Improving a minibinder against heme oxygenase

The target is a heme oxygenase from Actinomycetota.

Target sequence: MTGQTVDEPFSIVLRRATAEQHDRAESAPFVAELLGGRLGLGGLAALAGQNLFVYTALESAAERWRDDPVAGPFVIDGLERLPGLRADLERLVGPSWSATVRPLPATLAYAERIRDARSAARFVAHHYTRYLGDVSGGQVIAAAMRRQHGDRAGLAFYDFGRLYAGPLRNPAEFRRHYRALLDAAPWTAADRAAMIDESREAFGYNRMIFDELAGDLGLDAA

Starting binder: MDDLFLEFLSIFGFTDPRGVLRRAKRRLGPDSFGDLAARLLSNDPEDTKRVFRDLFDIDDDFDFDDLFDAFVFYVRFNRDEIRDYVRRL

Structure prediction before any mutation:
Amino acid sequence: MTGQTVDEPFSIVLRRATAEQHDRAESAPFVAELLGGRLGLGGLAALAGQNLFVYTALESAAERWRDDPVAGPFVIDGLERLPGLRADLERLVGPSWSATVRPLPATLAYAERIRDARSAARFVAHHYTRYLGDVSGGQVIAAAMRRQHGDRAGLAFYDFGRLYAGPLRNPAEFRRHYRALLDAAPWTAADRAAMIDESREAFGYNRMIFDELAGDLGLDAA
Amino acid sequence: MDDLFLEFLSIFGFTDPRGVLRRAKRRLGPDSFGDLAARLLSNDPEDTKRVFRDLFDIDDDFDFDDLFDAFVFYVRFNRDEIRDYVRRL
């Protein structure tokens, strides 16, 4: 058997297949209010608090998958967000932040889904969903917060200086490398389908977290 | 408008943002970012994509799609400032 489908790189297929869910997450009312300056540092703190639980799950999973021949190449030094998140929470919430930050229902569900990823394909789907967003659209959030609040914003979560001090020197090189990993990995057809489904679910959880944050902050849905 | 464009280019990780700005001004005129942003807000997104691709000389669909999506998100975030620019023309 020859003549298998060979044309479209999986990174392009994955991006296209998840575009709608990605857009729904970015268009959440919480994001609009945060970027618009209507939530202040309290909104940034609330978001950082939920990210703590998501990235605890994600970076713990990354350590479990580090030596896997398929998933391991995706575990890239300098991507780790937890040290910056802890610094941000201390700055934004205060030294007792760990006693006051609590996960929302959608955050718990998302973290559990990440921890329960039992294949390289499903783990990489969660890794893809978060870190590619962080180096791209997440930087727009950082720019907005810096413009609104200056040095008072806790933005260490958005700082990829450690990553770019390594062999991948800037966001474009990182994105190119990541795409090459997705395209070169030996995904079966079942792996590809699972990655698309899992990435769609992950964007869905991101949207639900934003919606629950809006509810907790009393944002007017009308 | 130049400051918004330089901020955007820094977000996406261009190593020479001022060089890109100079090239944009040669190709699109002195108000290049404002013109790109206004073009996006018109009803011709495919023409905006073509101009955007040509300006950055991006041949990689993955990098182009990411960059263009970031541009759209950034323009929407700065919508009031862009409207003010258009009004002053």
């Amino acid at each position: 058997m020859t003549g298998q489908t060979v044309d479209e790189p999986f990174s392009i297929v994955l991006r296209r297949a998840t575009a709608e869910q990605h857009d729904r997450a970015e268009s959440a009312p919480f994001v609009a209010e945060l970027l618009g300056g209507r939530l202040g540092l309290g909104g940034l703190a609330a978001l950082a608090g939920q990210n703590l639980f998501v990235y605890t799950a994600l970076e713990s999973a990354a350590e479990r998958w580090r030596d896997d021949p398929v998933a391991g190449p995706f575990v890239i030094d300098g991507l780790e967000r937890l040290p910056g998140l802890r610094a941000d929470l201390e700055r934004l919430v205060g030294p007792s932040w760990s006693a006051t930050v609590r996960p929302l229902p959608a955050t718990l569900a998302y973290a559990e889904r990440i921890r329960d990823a039992r294949s390289a394909a499903r783990f990489v789907a969660h890794h893809y969903t978060r870190y590619l967003g962080d180096v791209s659209g997440g930087q727009v959030i950082a720019a907005a917060m810096r413009r609104q609040h200056g040095d008072r914003a806790g933005l260490a979560f958005y700082d990829f200086g450690r990553l770019y001090a390594g062999p991948l020197r800037n966001p474009a090189e990182f994105r190119r490398h990541y795409r090459a990993l997705l395209d070169a990995a030996p995904w079966t057809a079942a792996d590809r389908a699972a990655m698309i489904d899992e990435s769609r679910e992950a964007f869905g959880y991101n949207r639900m977290i934003f919606d629950e944050l809006a509810g907790d902050l009393g944002l007017d849905a009308a | 408008m130049d400051d918004l464009f330089l901020e955007f280019l820094s977000i996406f990780g261009f190593t020479d943002p001022r060089g890109v700005l100079r090239r944009a001004k040669r190709r699109l005129g002195p108000d290049s970012f404002g013109d790109l942003a206004a073009r996006l807000l018109s009803n011709d997104p495919e023409d905006t994509k073509r101009v955007f691709r040509d300006l950055f000389d991006i041949d990689d669909d993955f990098d182009f799609d990411d960059l263009f999506d970031a541009f759209v998100f950034y323009v929407r975030f700065n919508r009031d400032e862009i409207r003010d620019y258009v009004r002053r023309l």

All structures and binding effects here are computed rather than measured, and the predictions may be mistaken.

The first design makes the edits D63->E and D66->E in the binder's fifth helix, and is predicted to bind better than the start. D63 only grazes target R176, whereas E63 forms a salt bridge with target R175. E66 keeps its bridge to target R15, and adds packing against R15 and R175 and a hydrogen bond to S136. Glutamate is one carbon longer than aspartate, which probably helps it reach these arginines. This becomes the current lead.

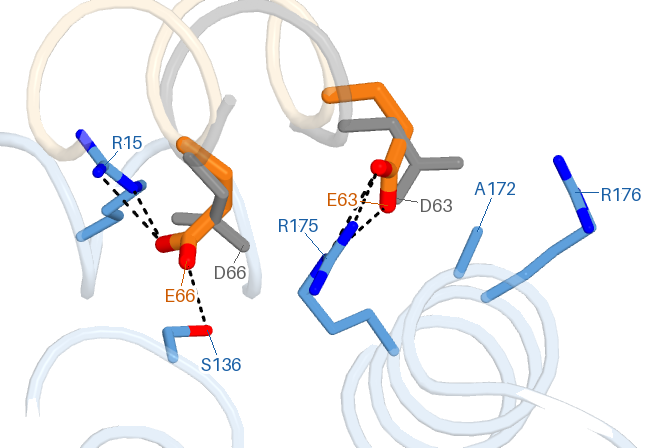
D63->E and D66->E near target R15, S136, R175 and R176, with old side chains gray, new ones orange and target residues blue. Here and below, any dashes link polar atoms that lie close in one sampled model; a bond that most other predictions lack is treated as absent in the text.

With D65->E and F73->Y, predicted binding is about the same. Position 65 touches target R15 as before, hydrogen bonding through the backbone, so side-chain length may matter little. Y73 keeps most of the phenylalanine's contacts but loses target L35, and binder E66 lets go of target S136. Neither edit is kept.

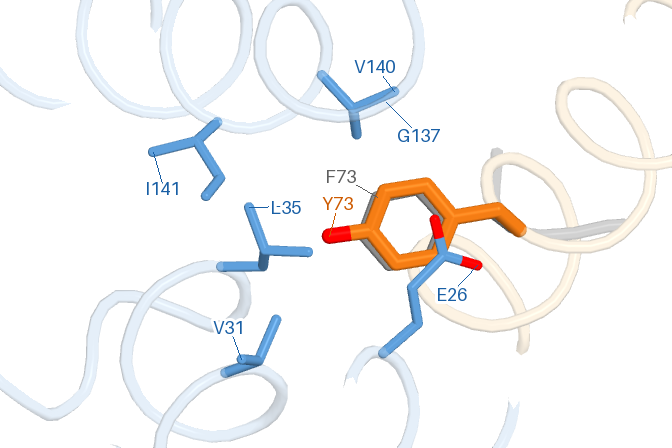
F73->Y beside target E26, V31, L35, G137 and V140.

The pair E66->Q and Y74->L is strongly disfavored by the calculation, which finds no reliable placement for the binder. Glutamine lacks the charge that pairs with target R15, and leucine replaces a ring resting on target V140. Either loss could be responsible.

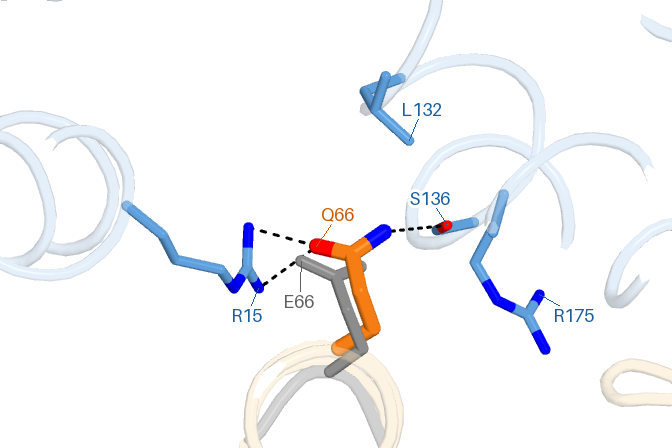
E66->Q among target R15, S136 and R175.

A design with I11->M, F62->N and E66->N is predicted to bind far worse, and its position on the target is uncertain. In the current lead, I11 in the first helix lies against target Q139, and F62 against target S11, R15 and R179. The asparagines remove both an aromatic surface and a negative charge, though their effects cannot be separated from that of methionine.

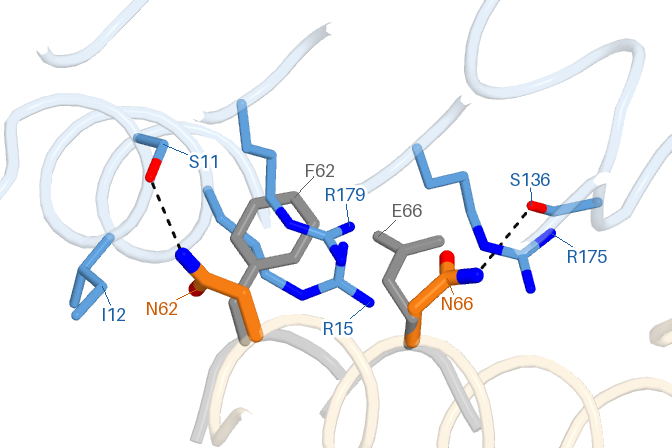
F62->N and E66->N near target S11, R15, R175 and R179.

Combining E7->Y, G13->Y and F62->Q also gives much worse predicted binding, with no dependable model of the complex. The design gives up E7's salt bridge to target R147, puts a bulky ring on a loop glycine near target N170 and P171, and again makes position 62 polar. Any of these may contribute.

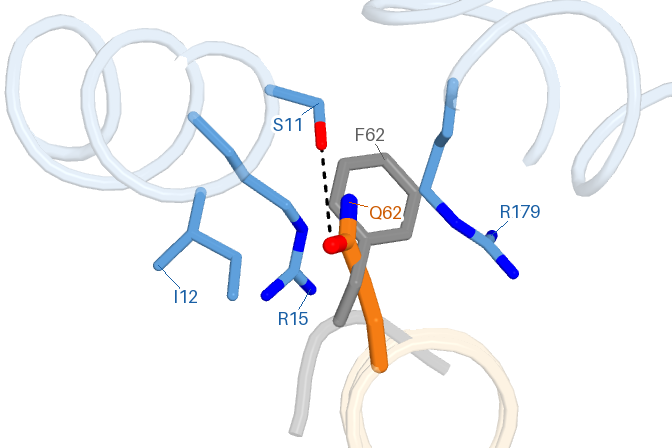
F62->Q beside target S11, I12, R15 and R179.

The calculation disfavors R76->N with N78->R. Binder R76 has a salt bridge to target D23, which asparagine does not replace. N78 hydrogen bonds to target R147, while R78 presses one positive charge against another. Binder Y74 also leaves target V140. Poorer charge matching is a likely explanation.

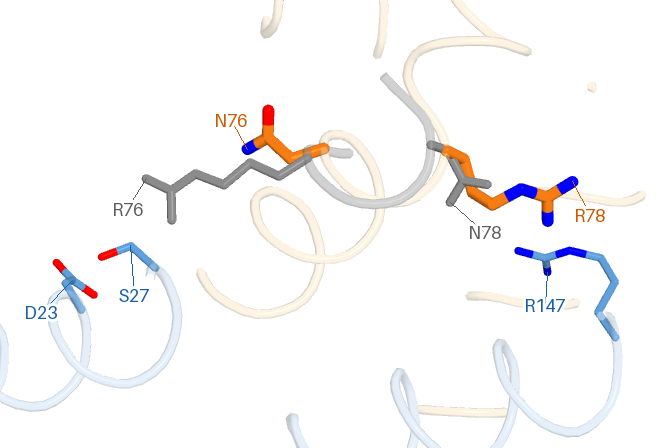
R76->N and N78->R near target D23, S27 and R147.

Next come I11->A and E63->R, which are predicted to bind far worse and leave the binding mode unresolved. Alanine removes most of the side chain that meets target Q139, and arginine would be expected to repel target R175, the partner of E63. The current lead still carries only the first pair of edits.

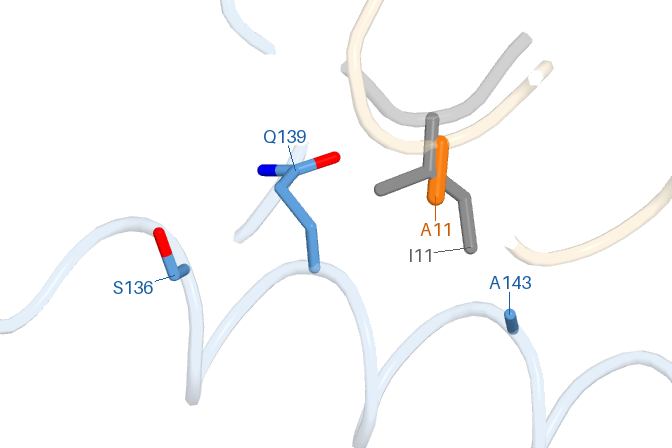
I11->A near target S136, Q139 and A143.

The edits F62->Y and F77->M are favored by the calculation. Y62 preserves the ring's contacts with target S11, R15 and R179 and adds I12. The flexible M77 stays on target L35 and V140 but gives up A144 and R147. Binder E7 and I11 gain packing on target A143 and V140, respectively, while the E63 bridge to target R175 and the E66 bridge to R15 disappear. Improved packing may outweigh those losses. Both edits join the current lead.

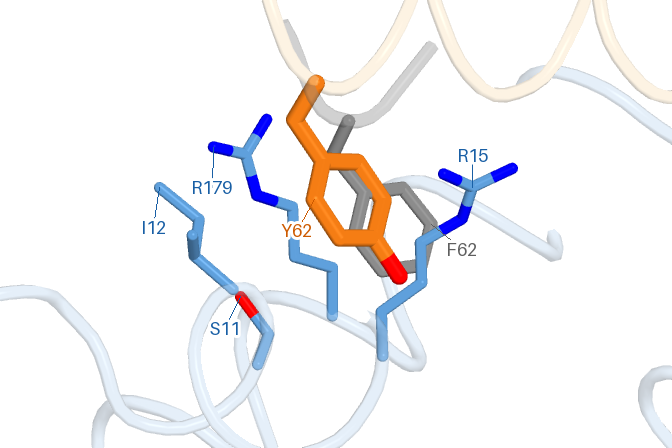
F62->Y with target S11, I12, R15 and R179.

Adding S10->K and A70->F gives a design predicted to bind better still. Position 10 makes no lasting contact as either residue. A70 makes none either, but F70 reaches target S136 and V140. A large ring covering this surface is the likelier source of the gain, although it is not tested alone. Both edits are carried forward.

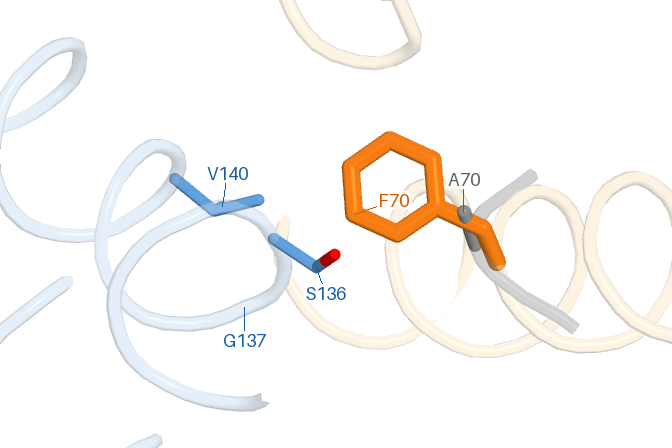
A70->F next to target S136, G137 and V140.

The calculation favors F12->W together with F73->S. W12 retains the phenylalanine's packing and backbone hydrogen bond with target R175. S73 trades packing on target E26, G137 and V140 for a hydrogen bond to E26. Binder M77 now touches target E26 and G137, suggesting that the small serine makes room for it. Binder E66 switches its bridge from target R175 to R179, which binder D60 releases. This design becomes the current lead.

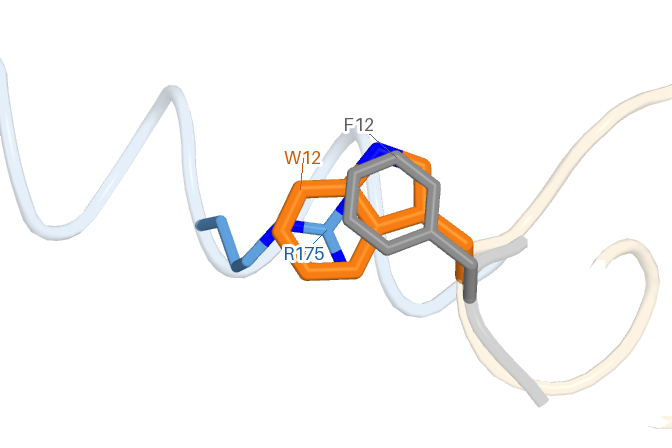
F12->W beside target R175.

With I11->T and G13->P, the binder is predicted to bind much worse. The smaller, more polar T11 keeps target Q139 but loses V140. P13 packs against target P171, which glycine only brushes, yet binder W12 loses its backbone hydrogen bond to target R175. Proline restricts the backbone and may distort this loop.

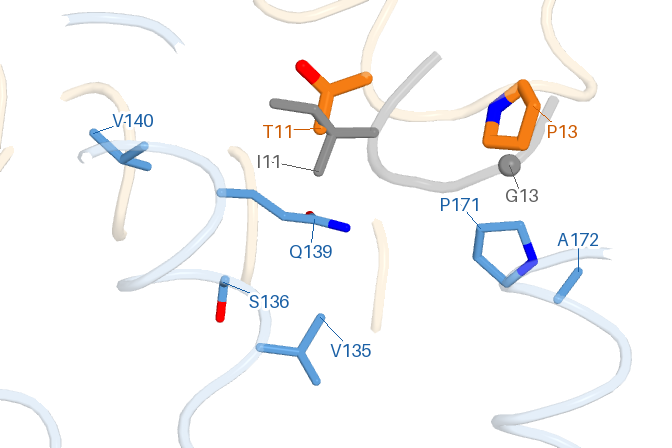
I11->T and G13->P near target Q139, V140, P171 and A172.

The edits I11->D and W12->E are heavily disfavored by the calculation. D11 loses target V140 and hardly reaches Q139. E12 forms a salt bridge with target R175 in place of tryptophan's packing and backbone hydrogen bond. Binder E66 also gains a bridge to that arginine, but F70 and M77 lose target V140 and G137, respectively. Extra charge pairs apparently cannot replace the nonpolar fit here.

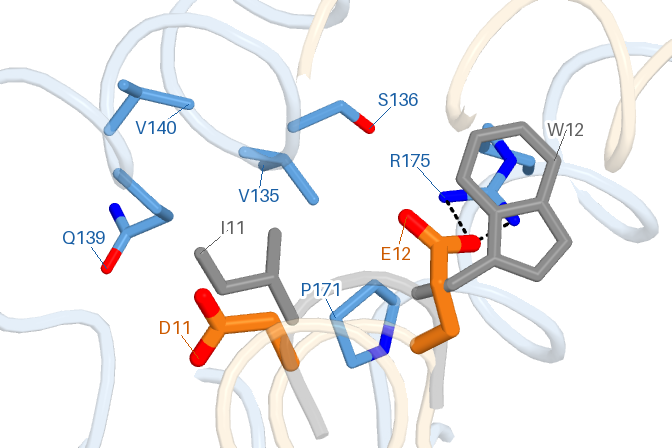
I11->D and W12->E near target Q139, V140, P171 and R175.

A design carrying L4->A, I11->L and D65->E is predicted to bind worse. A4 loses a marginal contact with target R147, L11 meets target Q139 and V140 just as isoleucine does, and position 65 still only skims target R15. These contacts do not explain the decline.

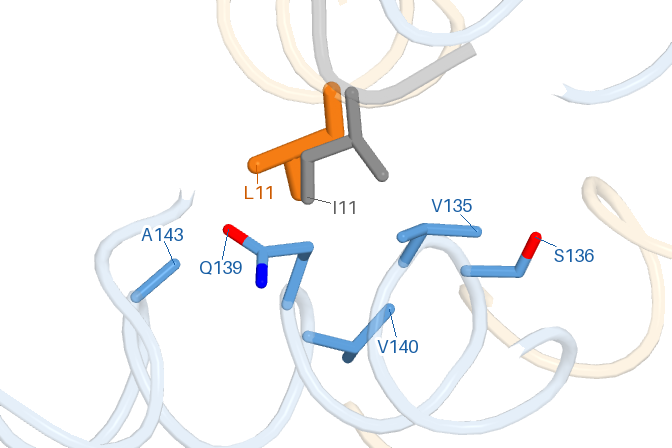
I11->L among target V135, Q139, V140 and A143.

The calculation is essentially indifferent to L21->F and D47->E. These positions, in the second and fourth helices, have no persistent contact with the target before or after, which fits the outcome. The current lead stays as it is.

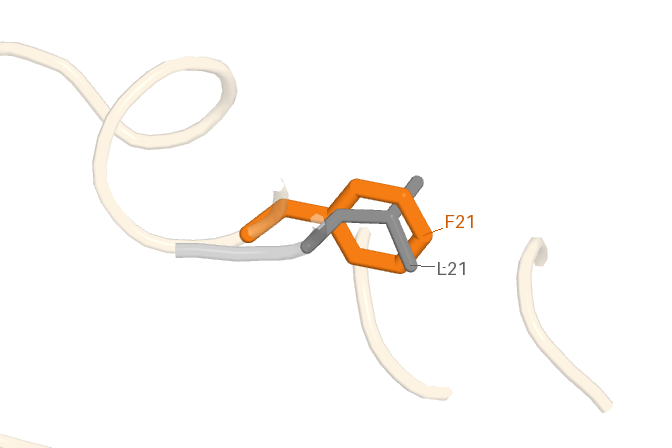
L21->F, with no target residue close enough to draw.

Together, R39->M, D60->N and E81->L are predicted to bind better. Position 39 in the third helix and loop position 60 make no stable target contact either way, and L81 gives up a salt bridge with target R147 for a glancing touch. Elsewhere, binder Y62 gains target P9, and E63 gains a bridge to target R179. The benefit may be indirect, since the edited residues' own contacts do not account for it. All three enter the current lead.

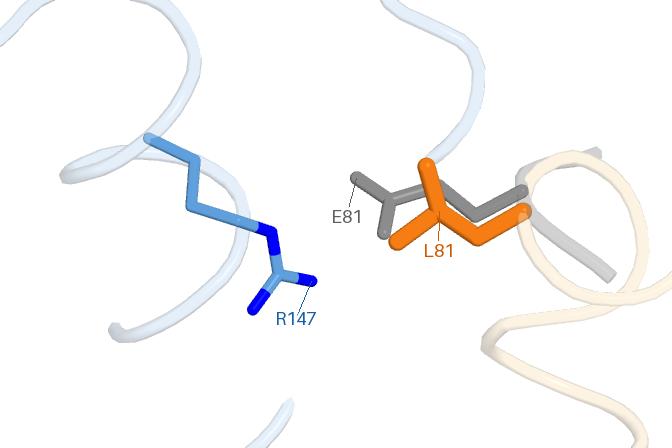
E81->L beside target R147.

The pair W12->Y and M77->H is predicted to bind far worse. Y12 reproduces tryptophan's contacts with target R175. H77 gains a hydrogen bond to the backbone of target E26 but loses G137 and V140, and binder I11, Y62 and E66 each lose a packing contact. A rigid, polar ring may fit this largely nonpolar patch less well than methionine does.

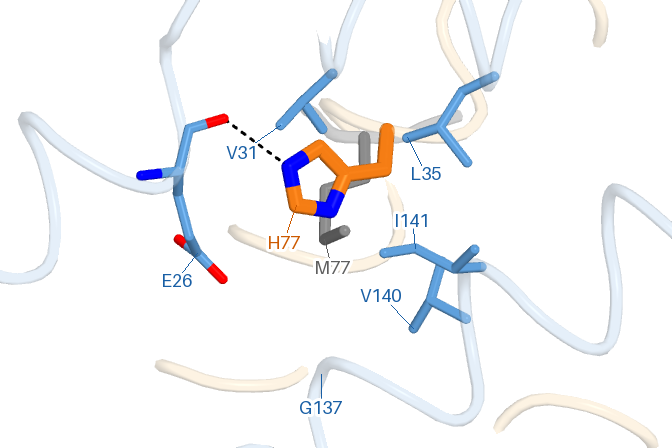
M77->H near target E26, L35, G137 and V140.

The calculation disfavors Y62->F with M77->N. F62 keeps target I12 and exchanges P9 for R15 and R179. The short, polar N77 holds only target L35, losing E26, G137 and V140. That thinner packing is a plausible cause, though the lost hydroxyl at 62 may also matter.

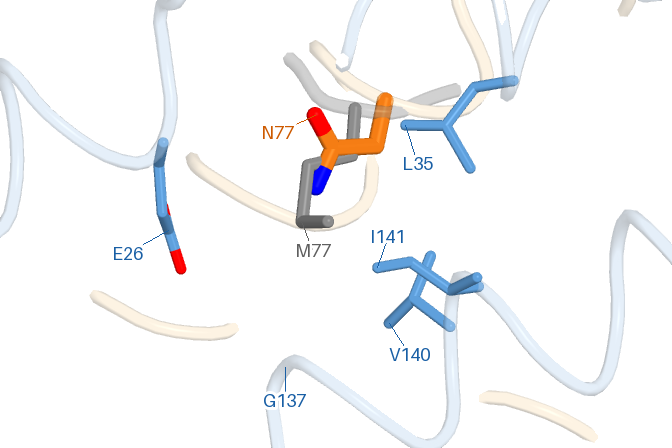
M77->N near target E26, L35, G137 and V140.

With L4->F and E66->L, predicted binding is worse. Position 4 remains at the fringe of target R147. L66 packs against target R15 and R179 but cannot make glutamate's salt bridges to R175 and R179, suggesting that charge matters here beyond filling space. The current lead is retained.

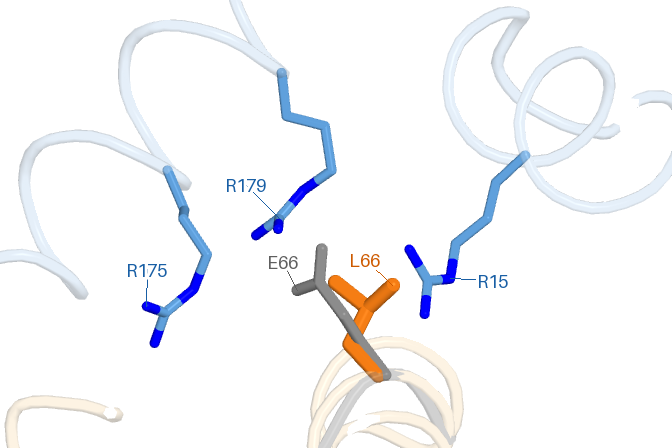
E66->L among target R15, R175 and R179.

The best design overall is predicted to bind far better than the start, with a confidently modelled interface. It carries S10->K, F12->W, R39->M, D60->N, F62->Y, D63->E, D66->E, A70->F, F73->S, F77->M and E81->L.

Final binder: MDDLFLEFLKIWGFTDPRGVLRRAKRRLGPDSFGDLAAMLLSNDPEDTKRVFRDLFDIDNDYEFDELFDFFVSYVRMNRDLIRDYVRRL

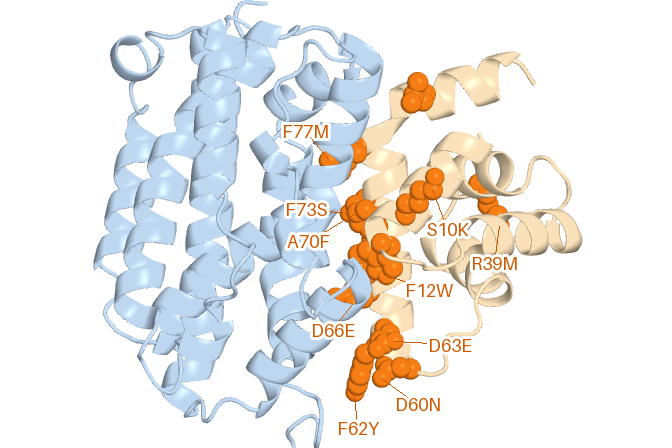
The final complex, with the target pale blue, the binder pale orange and side chains that differ from the start as orange spheres.

The predictions favor a binder whose first and fifth helices bring acidic side chains to this target's arginines. Binder E63 and E66 engage the target cluster of R175, R176 and R179, while binder D69, E7 and D80 pair with target R15, R147 and R38, respectively. Neutral N78 also hydrogen bonds to target R147.

They also favor nonpolar cover around target V140, supplied by binder I11, F70, Y74 and M77, with a small S73 bonding to target E26. Aromatic residues suit binder position 12, against target R175, and position 62, against target P9 and I12.

Edits are tested only in groups, so the cautions are inferences. The calculation disfavors designs that neutralize binder E66, put arginine at 63 or 78, shrink I11, place polar nonaromatic residues at 12 or 62, make 77 polar, or replace G13 with proline or tyrosine.